User: A methionine on one of its helices sits amid the site on our target, the response regulator PleD from Planctomycetia. The binder is a nanobody, numbered sequentially along its chain.

Target: MHFEPTVLVVEDDDAIRHGTAMRLNFNGYKVLTANDGEQGTQLAGQHFPDLILMDIRMPRMDGLTALSLLQQDPRTKDIPVIMISASPGDQEKSLECGAKFFLTKPVPNGSMMAAIESALSVPQI

Starting nanobody: QVQLVESGGRLVQTGGSLRLSCAASGDTLSNYIVGWFRQAPGKEREFVAAIIYSIGGTYYADSVAGRFTISRDNAKNTVALQMNSLKPEDTAIYYCAAYDESDPEFNFDYWGQGTQVTVSS

Structure prediction before any mutation:
Amino acid sequence: MHFEPTVLVVEDDDAIRHGTAMRLNFNGYKVLTANDGEQGTQLAGQHFPDLILMDIRMPRMDGLTALSLLQQDPRTKDIPVIMISASPGDQEKSLECGAKFFLTKPVPNGSMMAAIESALSVPQI
Amino acid sequence: QVQLVESGGRLVQTGGSLRLSCAASGDTLSNYIVGWFRQAPGKEREFVAAIIYSIGGTYYADSVAGRFTISRDNAKNTVALQMNSLKPEDTAIYYCAAYDESDPEFNFDYWGQGTQVTVSS
């Protein structure tokens, strides 16, 4: 059966978004991409990814607003969200809003893959 | 709709060099990620290298990192793969492929017909 988890990458920077998507795809993930929080929440509700990588600072809808919307919707509230930010000071707020993990930019590829595998392997209790 | 044609595949000796080219027609590559993939007999197709055409960001499989270089020529609407220090394991059909950045589903949808590279001992 299918062993290829789907990861939604929500990131406004084209180079970071597509670079992340290529690295995930090469490591056996199906990947969806979104360029802001609005598109991210929309795709999550349409495709039900297994995990979301969410940048905080984005135009139109930022990642913390998107996380709040995902947490309020019963269709998406159980999808683990890993928040990514250039600012370590965003960690406390992200975890309080329901993020599974928080990663500080720049994120080494090994750290990103480990966080994804950890988030996917721990069932929601 | 973008159409891709590879060229430059041939027989070379171990340790040799070869440059592949991918020419695009029907659309500009400016909104695409362009990749090289390869398939050896009896094996699954594997990723080799990719370039984000608009900004020049590059990515390489571990097996070719440091030996292969992907590049673009905006004026010619082409992507090239420079292959150095070639090994018999690099023998394969090499494909150029493109992903349209506007598609939220990350998938290479446009493919060339392939060009054969053979590395002899």

Model: That is the target's Met22, with His18 and Phe26 along the helix and a strand, Lys30 to Thr33, alongside. All structures and outcomes here come from modelling, untested by experiment. Each mutant is compared with the reference, the best design so far.

User: Real talk, is Ile33→Gln with Glu101→Asn and Glu105→Thr bad news for binding?

Model: Yes, predicted binding suffers badly. The binder's Ile33 lies against target His18 and Met22, Glu101 against His18, and Glu105 against Leu32. The mutant has no reliable pose, though polar glutamine may suit that methionine poorly.

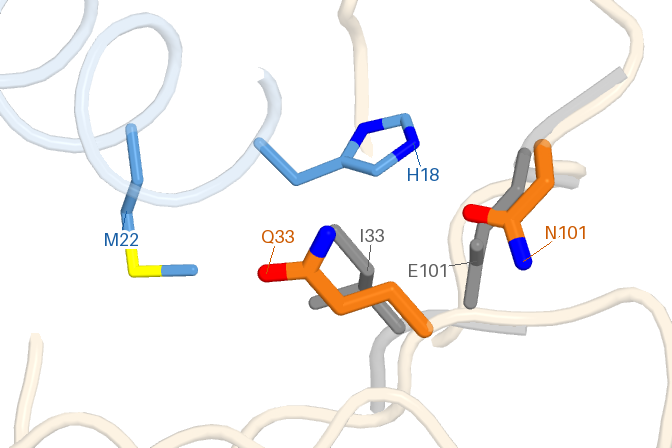
Ile33→Gln and Glu101→Asn near target His18 and Met22, with old side chains gray, new ones orange and target residues blue. Only one of the repeated predictions is pictured each time, with dashes for its possible hydrogen bonds; the text counts only contacts that most of the models share.

User: Do Ile33→Asp, Glu101→Asp and Phe106→Leu leave binding intact?

Model: No, they severely impair it in the model, leaving placement uncertain. The binder's Phe106 normally covers target Ala21, Met22, Asn25 and Val31. Shrinking it while putting a charge beside Met22 plausibly undermines hydrophobic packing.

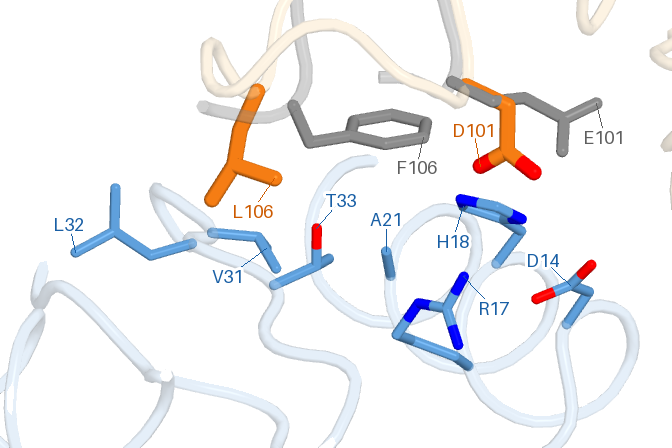
Phe106→Leu and Glu101→Asp overlaid on the reference pose, near target Asp14, His18, Ala21 and Val31.

User: Up, down, or flat: binding after Ile33→Val, Glu101→His and Phe106→Met?

Model: Down, as predicted. Valine and methionine stay hydrophobic, and histidine removes a negative charge near target Asp14, yet no dependable pose emerges. Shape may matter as well as greasiness.

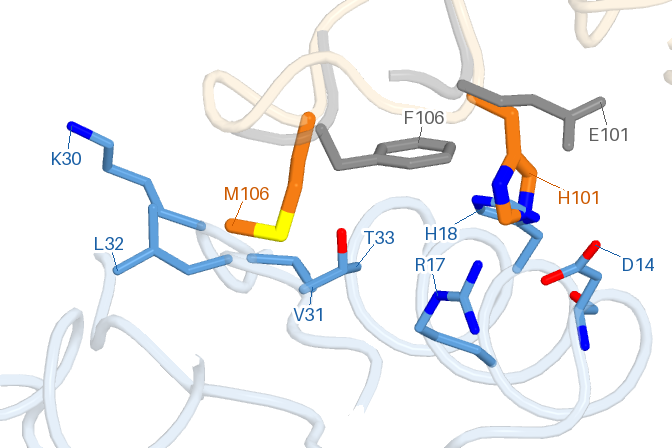
Phe106→Met and Glu101→His overlaid on the reference pose, near target Asp14, His18 and Val31.

User: Should I prioritize Tyr59→Phe, Glu101→Tyr and Pro104→Leu when choosing which binders to make?

Model: No, expected binding falls. The binder's Tyr59, in CDR2, rests on target Gly19 and Met22, while Pro104, in CDR3, touches Leu43 and pairs backbones with Thr33. Without a trustworthy mutant pose, the contacts cannot explain the loss.

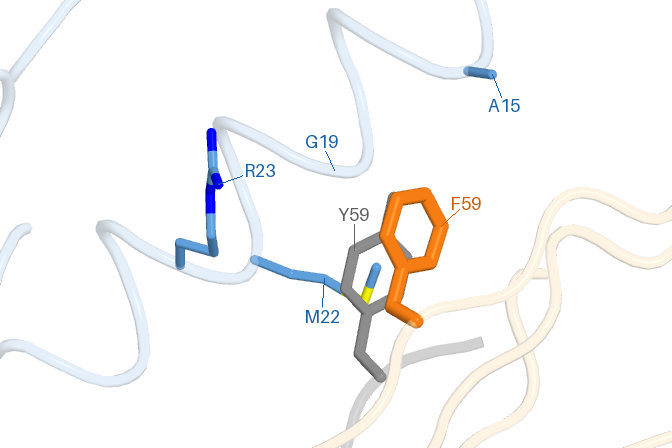
Tyr59→Phe near target Ala15, Gly19, Met22 and Arg23.

User: Judge the Tyr59→Arg, Glu105→Asp, Phe106→Leu mutant: does binding drop?

Model: Yes, computed binding drops steeply, with no convincing pose. Two aromatic rings that contact target Met22 disappear together, a possible cause, and the side chain against target Leu32 shortens.

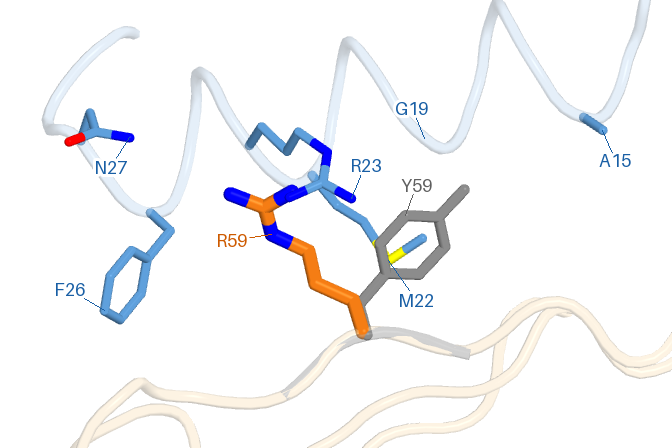
Tyr59→Arg overlaid on the reference pose, near target Gly19, Met22 and Arg23.

User: Is Ile52→Val with Tyr99→Ser and Glu101→Val bad news?

Model: No, the prediction is about neutral. Both valines keep contact with target His18, and serine gives up only a glancing touch. Removing the like charge near target Asp14 brings no net gain in this combination, so the starting design remains the reference.

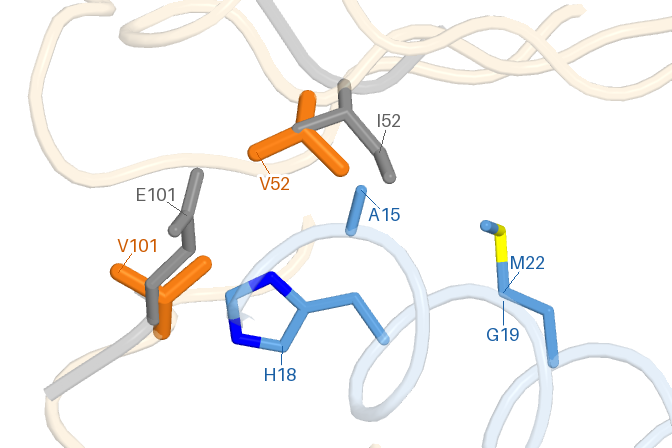
Ile52→Val and Glu101→Val near target Ala15, His18 and Met22.

User: Do Ile33→Leu, Glu101→Leu and Pro104→Tyr leave binding intact?

Model: Yes, and they greatly improve predicted binding. The binder's Tyr104 keeps proline's contacts with target Thr33 and Leu43, adds packing on Leu32 and His47, and hydrogen-bonds to that histidine. Binder Leu101 meets target His18 without repelling Asp14, while Leu33 keeps Met22 but leaves His18. Tyrosine's reach looks helpful, though the credit is shared. All three changes enter the reference.

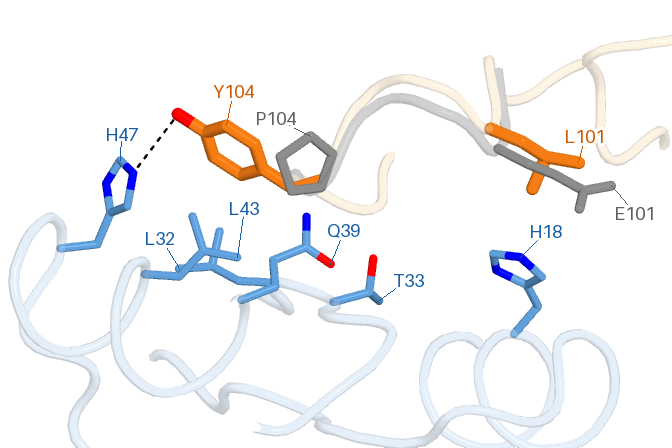
Pro104→Tyr and Glu101→Leu near target His18, Leu32, Thr33, Leu43 and His47.

User: Up, down, or flat after Leu101→Lys, Tyr104→Pro and Phe106→Val?

Model: Far down, in the model. Lysine gains a salt bridge with target Asp14, but proline gives up Leu32 and His47, and valine loses Ala21, Met22 and Asn25. Backbone pairing with the strand survives, so the lost ring contacts probably outweigh the new charge pair.

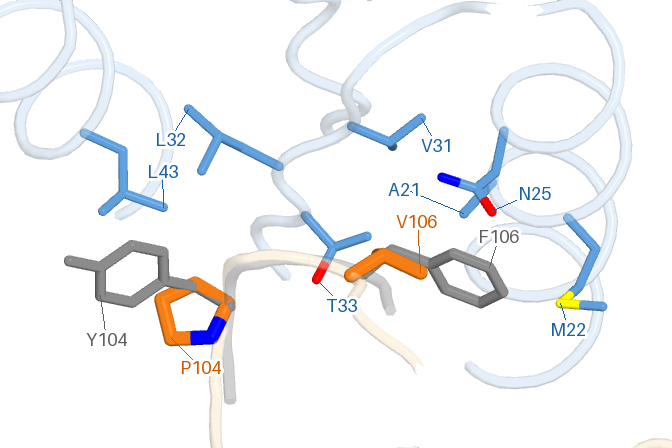
Tyr104→Pro and Phe106→Val near target Met22, Val31, Leu32 and Leu43.

User: Should I prioritize Leu33→Ile, Tyr59→Glu and Tyr104→Ala?

Model: No, predicted binding falls, and the nanobody docks differently. In the reference, its Tyr59 hydrogen-bonds to the backbone of target Ala15; glutamate keeps only the Met22 contact, which isoleucine also retains. Alanine abandons the strand for target Asn109. The tyrosines may help fix the orientation.

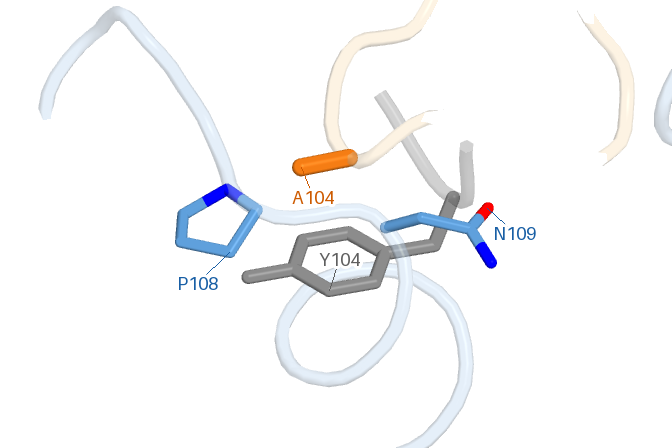
Tyr104→Ala near target Pro108 and Asn109, with the old binder overlaid on the new pose.

User: Judge Tyr59→Lys, Leu101→Tyr and Glu105→Asp: does binding drop?

Model: Yes, it is expected to drop sharply, and placement becomes unreliable. The reference's Glu105 forms a salt bridge with target Lys30, which shorter aspartate might struggle to reach. Losing Tyr59's ring or enlarging the side chain against target His18 could also contribute.

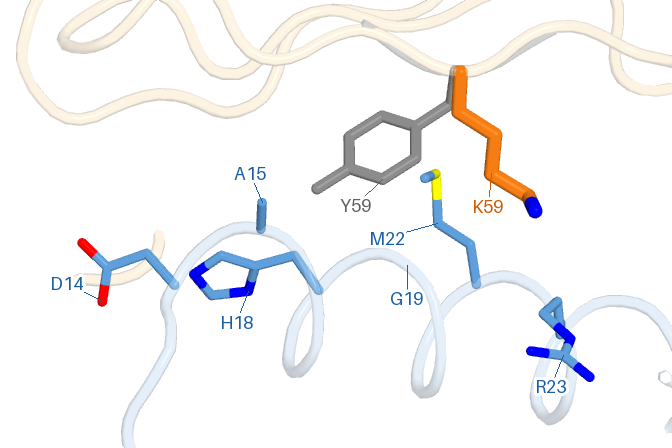
Tyr59→Lys overlaid on the reference pose, near target Ala15, Gly19 and Met22.

User: Is Leu33→Ile with Tyr99→His and Tyr104→Pro bad news?

Model: Yes, modelled binding suffers. Isoleucine regains target His18 and histidine makes no lasting contact, while proline again forfeits Leu32 and His47. The binder still has Leu101, which suggests that this leucine alone does not account for the earlier gain.

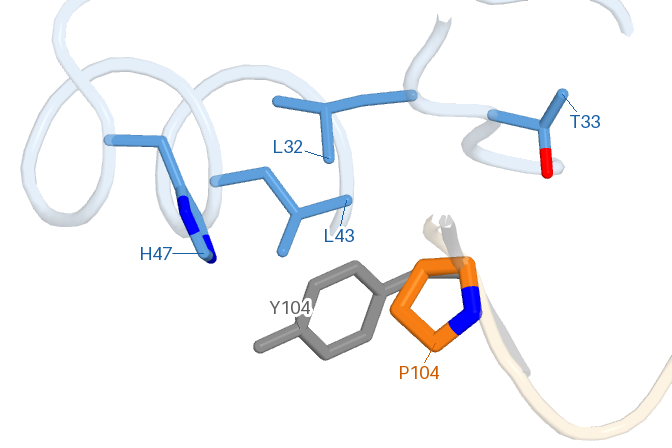
Tyr104→Pro near target Leu32, Thr33, Leu43 and His47.

User: Do Tyr59→Arg, Asp103→Ser and Tyr104→Ala leave binding intact?

Model: No, predicted binding is heavily impaired and the pose changes. Arginine trades the hydrogen bond to target Ala15 for bonds to His18 and Thr33, serine's backbone finds Arg23, and alanine merely brushes Val107 and Pro108. These new polar contacts apparently cannot replace the tyrosines.

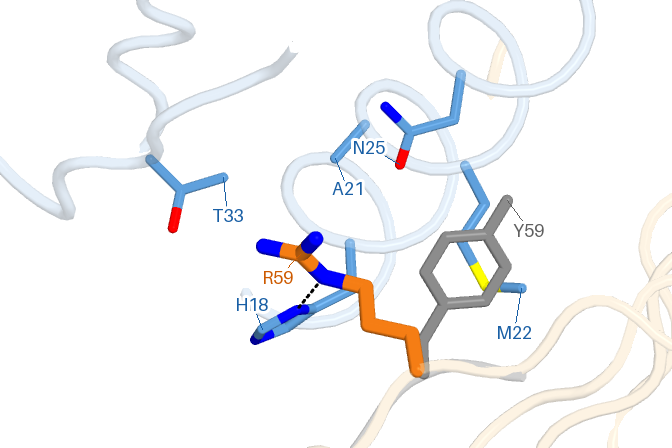
Tyr59→Arg near target His18, Met22 and Thr33, with the old binder overlaid on the new pose.

User: Up, down, or flat after Gly57→Tyr, Asp103→Ser and Asn107→Ser?

Model: Up, by a large predicted margin. The binder's Tyr57 packs against target Ala15, where glycine made no stable contact; a small alanine leaves room for a ring. Binder Ser103 only grazes target Thr33, as aspartate did, and position 107 stays out of contact. The ring is the visible gain, but the serines could act indirectly. All three join the reference.

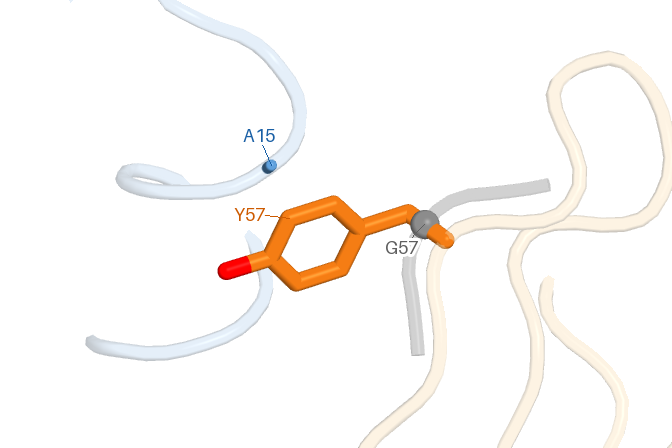
Gly57→Tyr beside target Ala15.

User: Should I prioritize Tyr57→Lys, Tyr59→Trp and Glu105→Tyr?

Model: No, computed binding falls a long way. Lysine and tryptophan both leave target Ala15, and the new tyrosine exchanges the Lys30 salt bridge for packing on target Pro106 to Pro108. As the pose shifts, the binder's Tyr104 loses its backbone pairing with target Thr33. Extra aromatic bulk seems no substitute for fit.

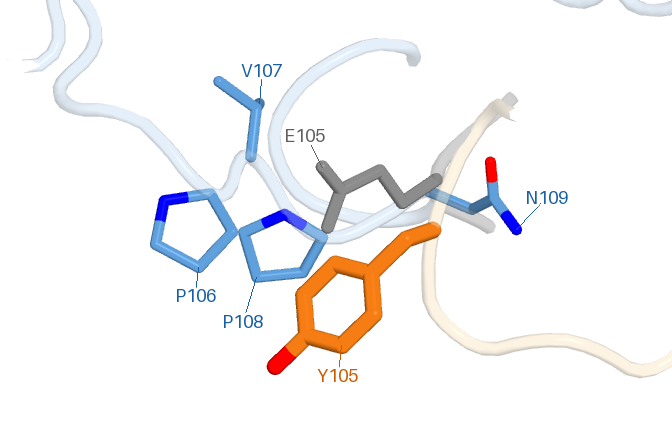
Glu105→Tyr near target Pro106, Val107 and Pro108, with the old binder overlaid on the new pose.

User: Judge Tyr57→Arg, Leu101→Ile and Phe106→Val: does binding drop?

Model: Yes, the model shows a large drop. Arginine still touches target Ala15 and isoleucine His18, but valine no longer reaches Ala21 or Met22. The salt bridge to target Lys30 also goes. Binder Tyr99 gains a hydrogen bond to target His18, seemingly too little to compensate.

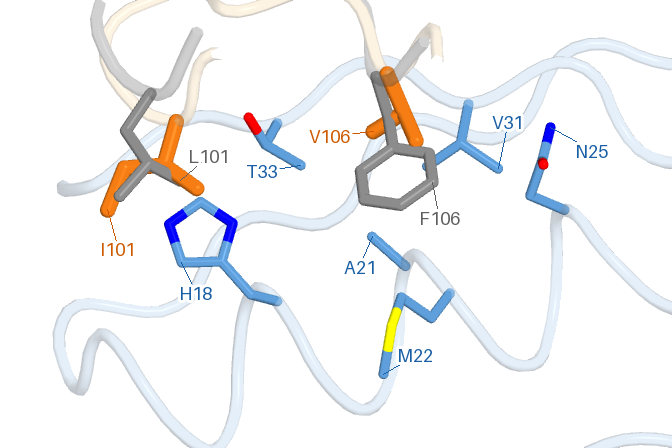
Phe106→Val and Leu101→Ile near target His18, Ala21, Met22 and Val31.

User: Is Ile52→Leu with Tyr104→Arg and Phe106→Leu bad news?

Model: Yes, predicted binding suffers greatly. The binder's Leu52 contacts target Asp14 instead of Ala15. Arginine hydrogen-bonds to target Gln39 but loses Leu32 and His47, and binder Leu106 no longer packs on target Val31. Backbone pairing persists, again suggesting that it needs well-fitting side chains around it.

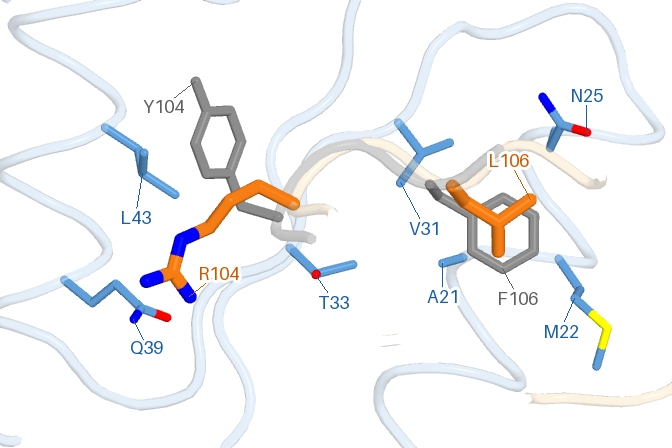
Tyr104→Arg and Phe106→Leu near target Met22, Val31, Thr33, Gln39 and Leu43.

User: Which design comes out best, and what does this target want?

Model: The best carries Ile33→Leu, Gly57→Tyr, Glu101→Leu, Asp103→Ser, Pro104→Tyr and Asn107→Ser. It is predicted to bind far better than the start, with a confidently modelled interface.

Final nanobody: QVQLVESGGRLVQTGGSLRLSCAASGDTLSNYLVGWFRQAPGKEREFVAAIIYSIGYTYYADSVAGRFTISRDNAKNTVALQMNSLKPEDTAIYYCAAYDLSSYEFSFDYWGQGTQVTVSS

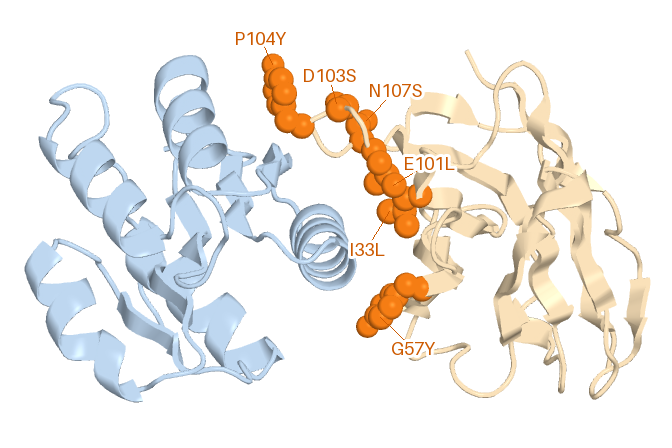
The whole final complex, with the target pale blue, the binder pale orange and side chains that differ from the start as orange spheres.

The predictions favor hydrophobic cover for target Met22, supplied by the binder's Leu33, Phe47, Ala50, Tyr59, Phe106 and Phe108, with framework Phe37 and Phe47 against target Phe26. They favor a CDR3 that pairs backbones with target Val31 and Thr33 while presenting three side chains: tyrosine at 104 for target Leu32, Leu43 and His47, glutamate at 105 for Lys30, and phenylalanine at 106 bridging helix and strand. Near target Ala15 they favor the binder's Ile52, Tyr57 and hydrogen-bonding Tyr59, and against target His18, an uncharged leucine at 101.

They disfavor polar or charged residues at binder position 33, shrinking Tyr104, and replacing Tyr59, Glu105 or Phe106. Every mutant combines changes, so these preferences are inferences, but trading fitted rings for a new salt bridge or hydrogen bond repeatedly fares worse in the model.